# Designing a minibinder against CIA30

The target is Complex I intermediate-associated protein 30 (CIA30) from Flavobacteriaceae, possibly a single domain of it.

Target sequence: MKTIIDFTSSTDSKEWHTITDAVMGGVSKSNFEVTINNLAIFNGHVSLDNNGGFAMVKHSTSLHCKNYTTICITLKGDGKAYQFRIKENSETKHWFIAPFSTNGEWQTIEIKLSNMYAMFRGNKVDIPNFSAENINEIAFLIGNKTAEDFKLELKSIALK

Starting binder, 93 residues: GEEKIANEIVEEVVKKMGDNLRKTFKTFKKEGKRYIFTVVLFVKEEDDEVDKLVEELGRKLLKEIKNLKLTVYVFDDDPEDRADFVEYEFENN

Predicted complex (target, then binder):
């Protein structure tokens, strides 16, 4: 197992960017911060107003994943569902997606890279699941078609 | 200025999308010496022609405006599909 992000270095904390439906006229709010306890907190409020309904945080990175099969994320959610998303490079237009549930407790989820699928217009598209050797962008998204407050705490991301 | 040029280029390029383009939003601001331009497009079909035109938009804007960070979002016109938007980033500094 190789730890990729544990929020103990400045490199791990750099260039996390929030995106909400505000870019399209929605009113969802999102925050991302790294605490002094080396935890990241992704939190905010999703609103359905103005045909919105999502919040996302993304991070540019440079991961070589050829010799690994699985992403392990140690996190604490709030009982809500989220998506983990990756791209092989910044020029890729679609995300590869793995939804996950949370239970209010610290847990490590395991996401098999080959199970991550491309989604477009709310449907799986006829594109093979993730098989690239590199990951240059990762993201977390919440969009459960309901108005809700949310909080997702992240401790580490690793390859196995 | 640069905002007028940017808006004219957007209008020139996006009109080529015809009836596929349902709605457009734009924001343009200056932060220090850098220009931040965001363009949001709502389309009926996200296809190869939309991709080609967004790339043309990026090329033309970066050619005409220095110190530019451009972000283009392409959303499906259907509200149910909005979380699956496509993002394009262009920068020339």
């Amino acid at each position: 197992m190789k730890t990729i992000i544990d929020f103990t270095s400045s490199t791990d904390s750099k260039e996390w960017h929030t995106i909400t439906d505000a870019v399209m006229g929605g009113v969802s709010k999102s925050n991302f911060e790294v605490t002094i306890n080396n935890l990241a907190i992704f939190n905010g409020h999703v609103s359905l107003d103005n045909n919105g309904g999502f919040a996302m945080v993304k991070h540019s990175t440079s991961l070589h994943c050829k010799n690994y099969t699985t992403i392990c994320i140690t996190l604490k959610g709030d009982g809500k569902a989220y998506q983990f998303r990756i791209k092989e490079n910044s020029e890729t237009k679609h995300w590869f997606i793995a939804p996950f549930s949370t239970n209010g407790e610290w847990q490590t989820i395991e996401i098999k890279l080959s199970n991550m699928y491309a989604m477009f217009r709310g449907n799986k598209v006829d594109i093979p699941n993730f098989s690239a050797e590199n990951i240059n962008e990762i993201a977390f998204l919440i969009g459960n078609k309901t108005a809700e407050d949310f909080k997702l705490e992240l401790k580490s991301i690793a390859l196995k | 200025g640069e905002e007028k040029i940017a808006n004219e280029i957007v209008e020139e390029v996006v009109k080529k999308m015809g009836d596929n383009l349902r709605k457009t939003f734009k924001t343009f601001k200056k932060e220090g010496k850098r220009y931040i331009f965001t363009v949001v497009l709502f389309v009926k079909e996200e296809d190869d022609e939309v991709d080609k035109l967004v790339e043309e938009l990026g090329r033309k804007l970066l050619k005409e405006i220095k110190n530019l960070k451009l972000t283009v979002y392409v959303f499906d016109d259907d509200p149910e599909d909005r979380a699956d938007f496509v993002e394009y980033e262009f920068e020339n500094n």

The site on the target combines a nonpolar patch (Val23, Met24, Phe54) with basic residues including Lys58, Lys93, Arg121 and Lys145. Every structure and binding outcome here is a computed prediction, with no measurement behind it.

## Round 1: P79D

Is the binder worse after P79D than the starting design? No, it is predicted to bind better.

In a binder loop, Pro79 rests against target Asn51. Aspartate instead forms a salt bridge with target Arg121, while binder Glu45 loses its bridge to that arginine. Binder Glu87 also pairs with target Lys87, so the benefit may come from rearranged charge pairs. P79D is carried forward.

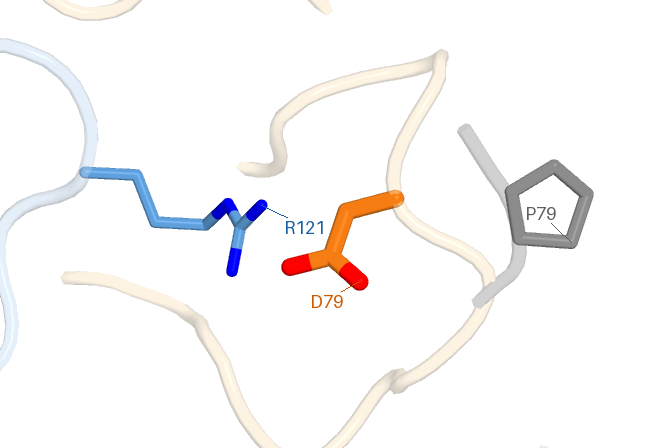
P79D beside target Arg121, with the old binder overlaid on the new pose, the old side chain gray, the new one orange and target residues blue. In every panel, a dashed line is a polar contact in that particular model; only those that persist from model to model count as bonds in the text.

## Round 2: D51A

Does D51A help or hurt? It hurts predicted binding severely.

Asp51, in the binder's second helix, forms a salt bridge with target Lys93. Alanine cannot pair with that charge, which may explain why the variant has no reliable placement on the target. Asp51 stays.

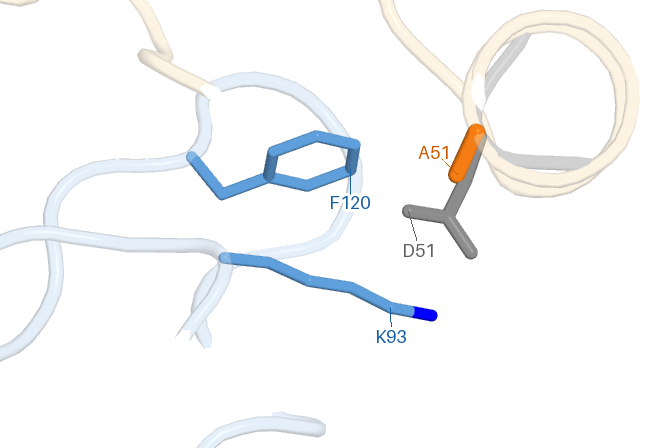
D51A overlaid on the earlier design's pose, near target Lys93 and Phe120.

## Round 3: D81T

Does D81T raise, lower or preserve binding? It lowers predicted binding sharply.

Both side chains at this binder loop position touch target Lys145, but with threonine, binder Asp79 no longer packs against target Arg121. Removing a negative charge beside a lysine is a plausible cause. The substitution is dropped.

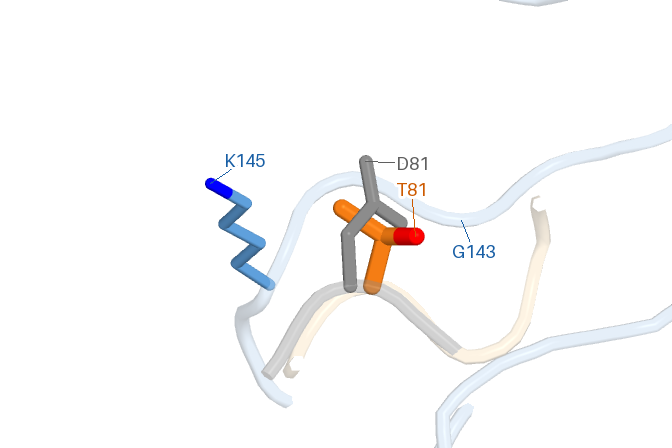
D81T with target Gly143 and Lys145.

## Round 4: F25L, D79R and E89D

Is the binder worse after F25L, D79R and E89D than the best design so far? Yes, it is expected to bind worse.

On the binder's first strand, Leu25 keeps phenylalanine's contact with target Met24. In the loop, Arg79 trades the salt bridge to target Arg121 for a hydrogen bond to its backbone. On the fourth strand, the shorter Asp89 loses the bridge to target Lys58. The whole binder shifts too, and no single substitution can be blamed. None is kept.

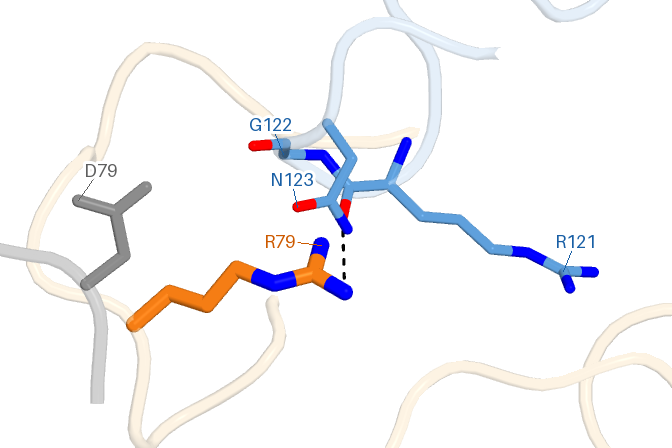
D79R with target Arg121, Gly122 and Asn123.

## Round 5: R82I

Does R82I help or hurt? It hurts modelled binding.

The binder's loop residue Arg82 lies against target Met24 and hydrogen-bonds to the backbone of target Asn51. Isoleucine still packs in this area, but its side chain cannot donate that bond, a likely reason for the decline. Arg82 stays.

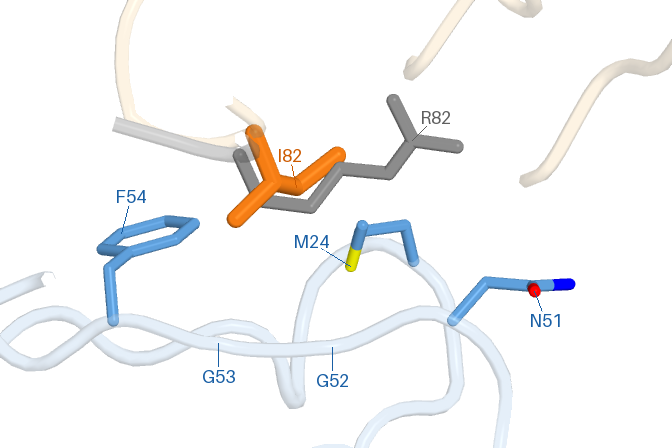
R82I with target Met24 and Asn51 through Phe54.

## Round 6: D79W

Does D79W raise, lower or preserve binding? It greatly lowers computed binding.

The binder loop gives up its acidic partner for target Arg121, and no dependable bound arrangement emerges. Lost charge, added bulk or both could be responsible. The design keeps Asp79.

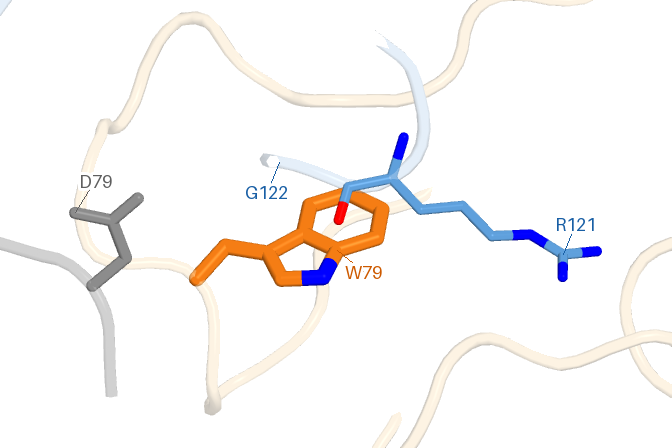
D79W with target Arg121 and Gly122.

## Round 7: E46Q

Does E46Q make a worse binder than the best design so far? Yes, it is predicted to bind far worse.

Glu46, in a binder loop, only grazes target Phe120, Arg121 and Gly122, yet with glutamine the binder's placement becomes uncertain. Such light contacts do not explain the result, though negative charge near a basic surface may matter. Glu46 stays.

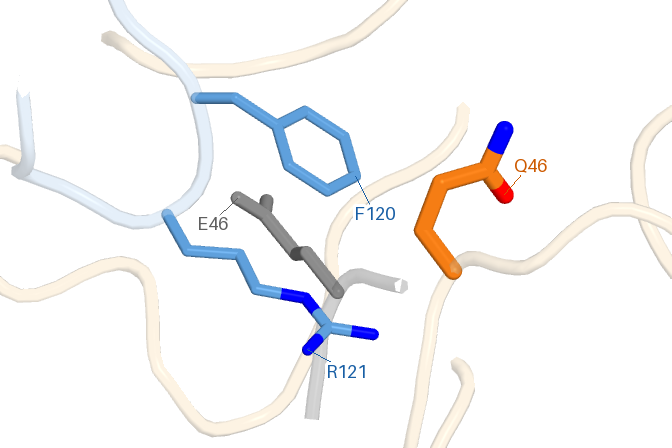
E46Q with target Phe120 and Arg121.

## Round 8: V40A

Does V40A help or hurt? It helps predicted binding.

On the binder's second strand, Val40 touches target Val23, whereas alanine touches target Met24. Binder Phe25 also gains contact with target Val23 and Gly25. The smaller side chain may let these nonpolar surfaces settle together. V40A is carried forward.

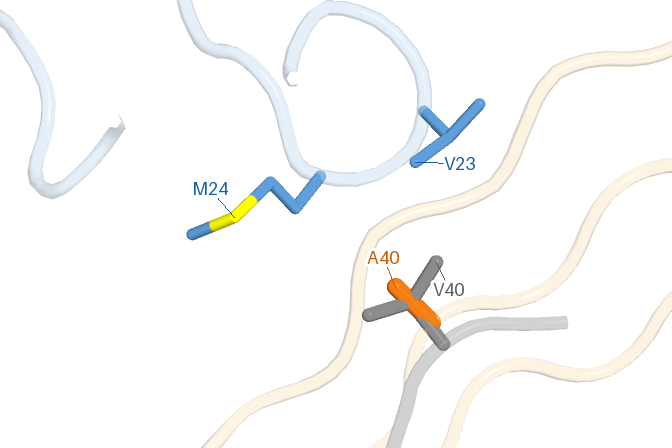
V40A with target Val23 and Met24.

## Round 9: D76L

Does D76L raise, lower or preserve binding? It lowers expected binding steeply.

Asp76, on the binder's third strand, lies against target Arg121. With leucine, no convincing complex is modelled. An acid probably suits this positive neighbour better than a hydrocarbon does. Asp76 stays.

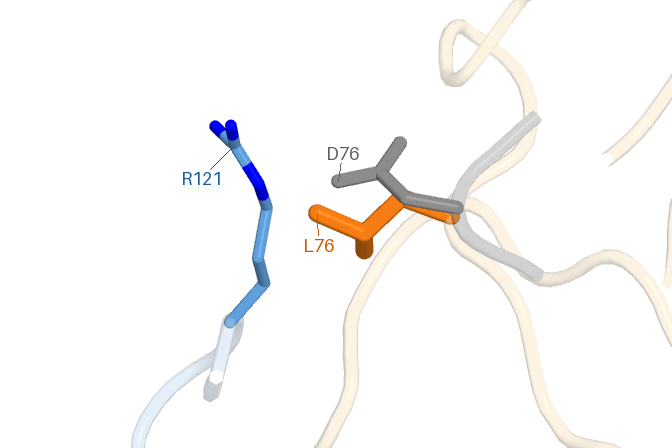
D76L overlaid on the earlier design's pose, beside target Arg121.

## Round 10: E87S

Is the binder worse after E87S than the best design so far? Yes, its computed binding is much worse.

From the binder's fourth strand, Glu87 forms salt bridges with target Lys58 and Lys87, and hydrogen bonds with target Trp95 and the Lys93 backbone. Serine makes only a hydrogen bond to target Lys87, apparently lacking the reach and charge to hold this network. Glu87 stays.

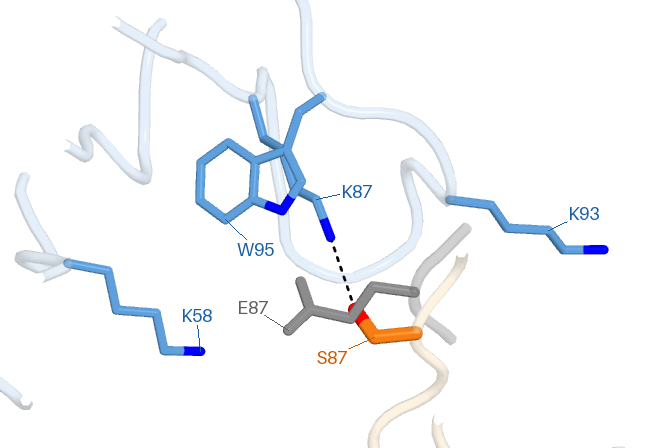
E87S with target Lys58, Lys87, Lys93 and Trp95.

## Round 11: F42L, D77A and D79P

Do F42L, D77A and D79P together help or hurt? They help modelled binding.

On the binder's second strand, Leu42 touches target Met24 as phenylalanine does. Loop position 77 has no lasting target contact before or after. Asp79 by now only brushes target Arg121, and the restored proline returns to target Asn51.

Elsewhere, binder Lys44 gains a backbone hydrogen bond to target Arg121, while binder Glu45 and Glu46 gain salt bridges to target Arg121 and Lys93, respectively. These may account for the gain, but the credit cannot be split among the substitutions. All three are carried forward.

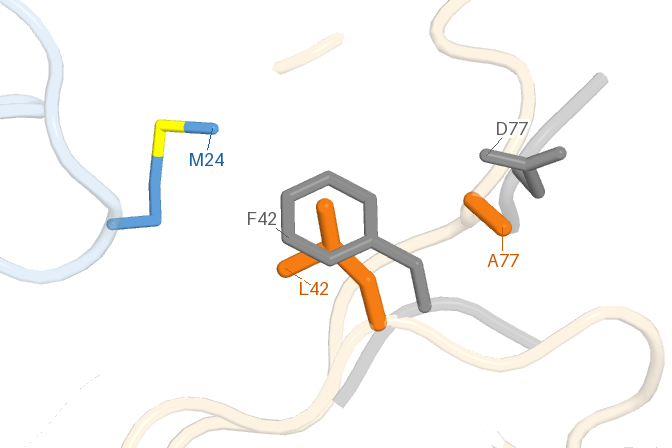
F42L and D77A, shown with target Met24.

## Round 12: D81I

Does D81I raise, lower or preserve binding? It lowers predicted binding by a wide margin.

The binder's loop residue Asp81 touches target Lys145, while isoleucine meets target Gly122 instead. Binder Glu45 and Glu46 lose their salt bridges. Together with D81T, this suggests that the position needs aspartate's charge or tolerates branching near the backbone poorly. Asp81 stays.

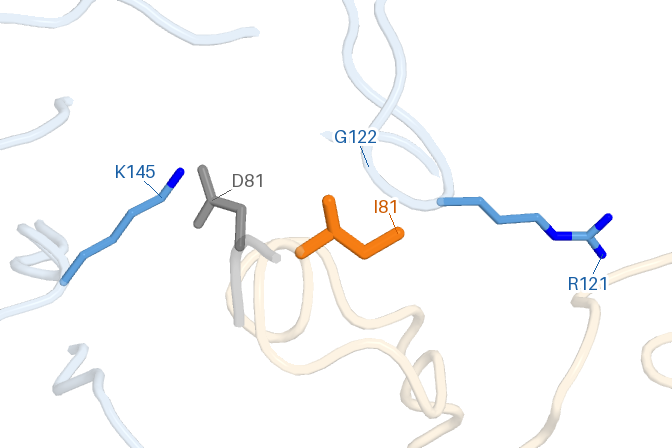
D81I with target Arg121, Gly122 and Lys145.

## Round 13: R82Y

Does R82Y make a worse binder than the best design so far? Yes, it is expected to bind far worse.

Tyrosine in this binder loop lies along target Asn51 to Gly53, but lacks arginine's hydrogen bond to the Asn51 backbone and its contacts with target Met24 and Phe54. Isoleucine loses the same bond, strengthening the inference that it matters. Arg82 stays.

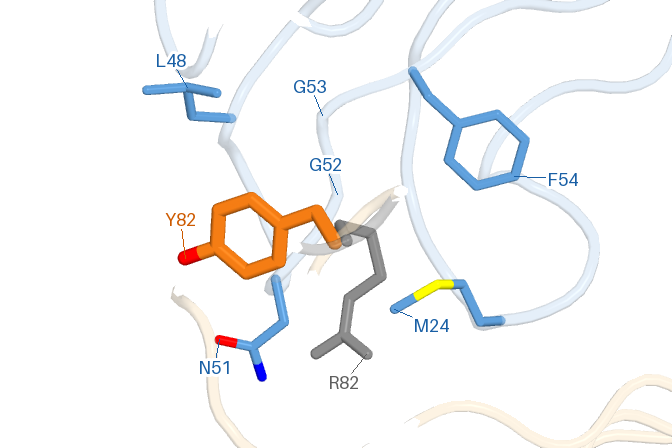
R82Y with target Met24, Leu48 and Asn51 through Phe54.

## Round 14: F25W

Does F25W help or hurt? It hurts computed binding badly.

Either ring on the binder's first strand touches target Met24 and Gly25. With tryptophan, however, binder Leu42 leaves target Met24, and binder Lys44 and Glu45 lose their bonds to target Arg121. The larger ring may disturb the wider fit. Phe25 stays.

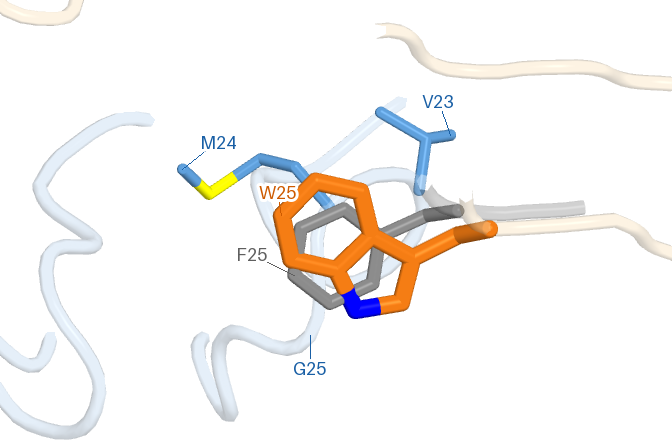
F25W with target Val23, Met24 and Gly25.

## Round 15: E89D

Does E89D alone raise, lower or preserve binding? It roughly preserves predicted binding.

On the binder's fourth strand, aspartate keeps the salt bridge to target Lys58 and loses contact with target Ser90. It also pairs with target Lys87 as binder Glu87 loses that bridge, an exchange that may balance out. With no clear gain, Glu89 stays.

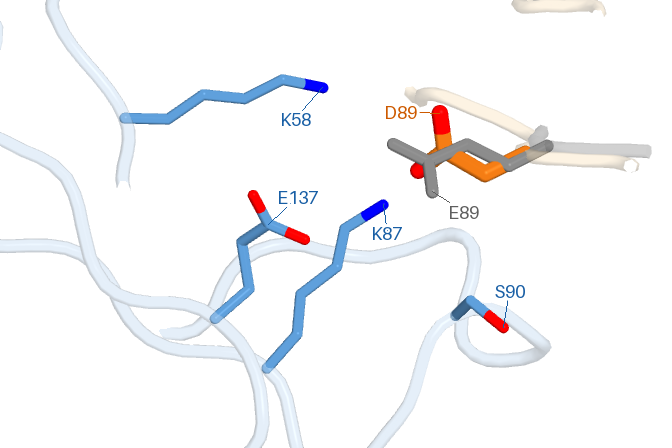
E89D with target Lys58, Lys87, Ser90 and Glu137.

## Round 16: F75Y

Is the binder worse after F75Y than the best design so far? Yes, its modelled binding is far worse.

Phe75, on the binder's third strand, nestles against target Val23, Met24 and Phe54. Tyrosine keeps only the Met24 contact, and binder Leu42 loses its own. The added hydroxyl probably fits poorly in these nonpolar surroundings. Phe75 stays.

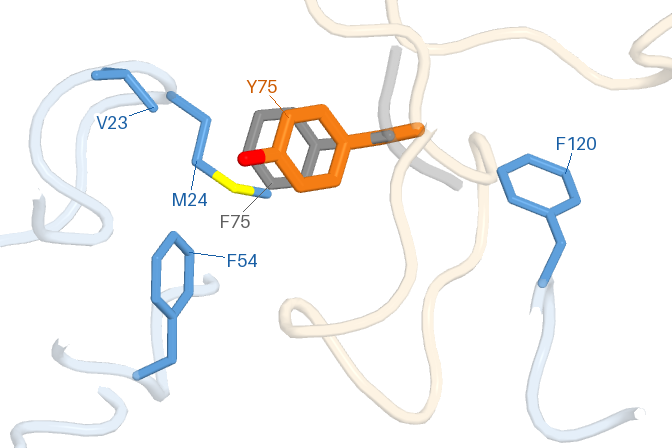
F75Y with target Val23, Met24, Phe54 and Phe120.

## Round 17: D84L

Does D84L help or hurt? Neither, as predicted binding is about the same.

The binder's loop residue Asp84 touches target Met119 and Phe120 and hydrogen-bonds to the backbone of target Gly122. Leucine retains only the Met119 contact, and binder Glu45 and Glu46 lose their salt bridges. New packing between binder Phe85 and target Met56 may compensate, though the contacts do not fully explain the tie. Asp84 stays.

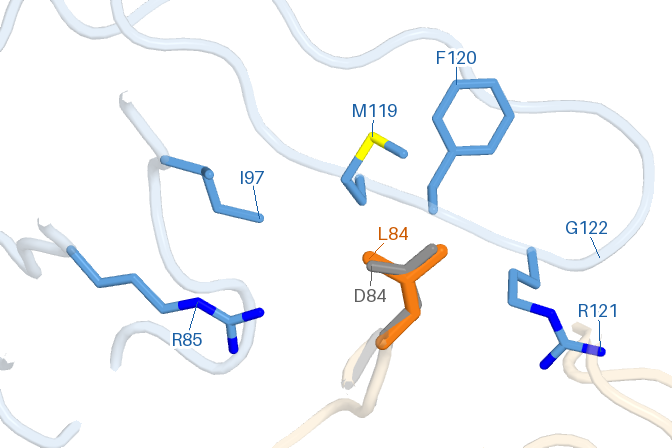
D84L with target Arg85, Ile97 and Met119 through Gly122.

## What this target wants from a binder

The best design overall comes from round 11. It differs from the start by V40A, F42L and D77A and is predicted to bind far better, with a confidently modelled interface.

Final sequence: GEEKIANEIVEEVVKKMGDNLRKTFKTFKKEGKRYIFTVALLVKEEDDEVDKLVEELGRKLLKEIKNLKLTVYVFDADPEDRADFVEYEFENN

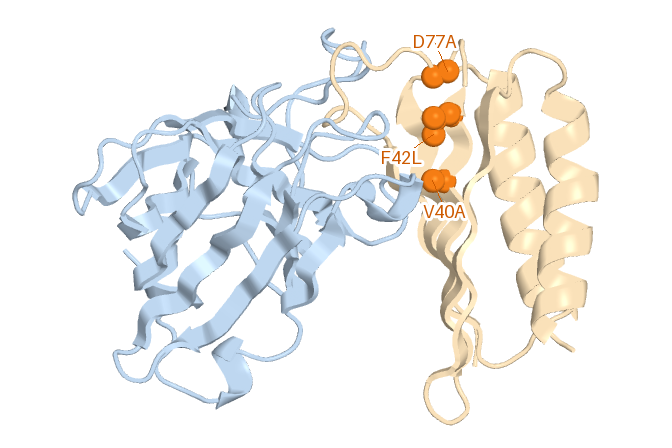
The final complex, with the target pale blue, the binder pale orange and side chains that differ from the start as orange spheres.

Against the target's Val23, Met24 and Phe54, the predictions favor nonpolar side chains of fitting size: binder Phe25 and Phe75, with a small alanine at 40. Leucine is accommodated at 42, though never tested alone.

Facing the target's basic residues, they favor binder acids: Glu46 and Asp51 by Lys93, Asp76 by Arg121, Asp81 by Lys145, and Glu87 by Lys58 and Lys87. They also favor binder Arg82, which combines packing with a hydrogen bond to the target's backbone. The binder has more latitude at 84 (aspartate or leucine) and 89 (either acid), and both aspartate and proline at 79 appear in improved designs.

The predictions argue against neutralizing the acids at binder positions 46, 51, 76, 81 and 87, replacing Arg82 with isoleucine or tyrosine, placing tryptophan at 25 or 79, or adding a hydroxyl to Phe75.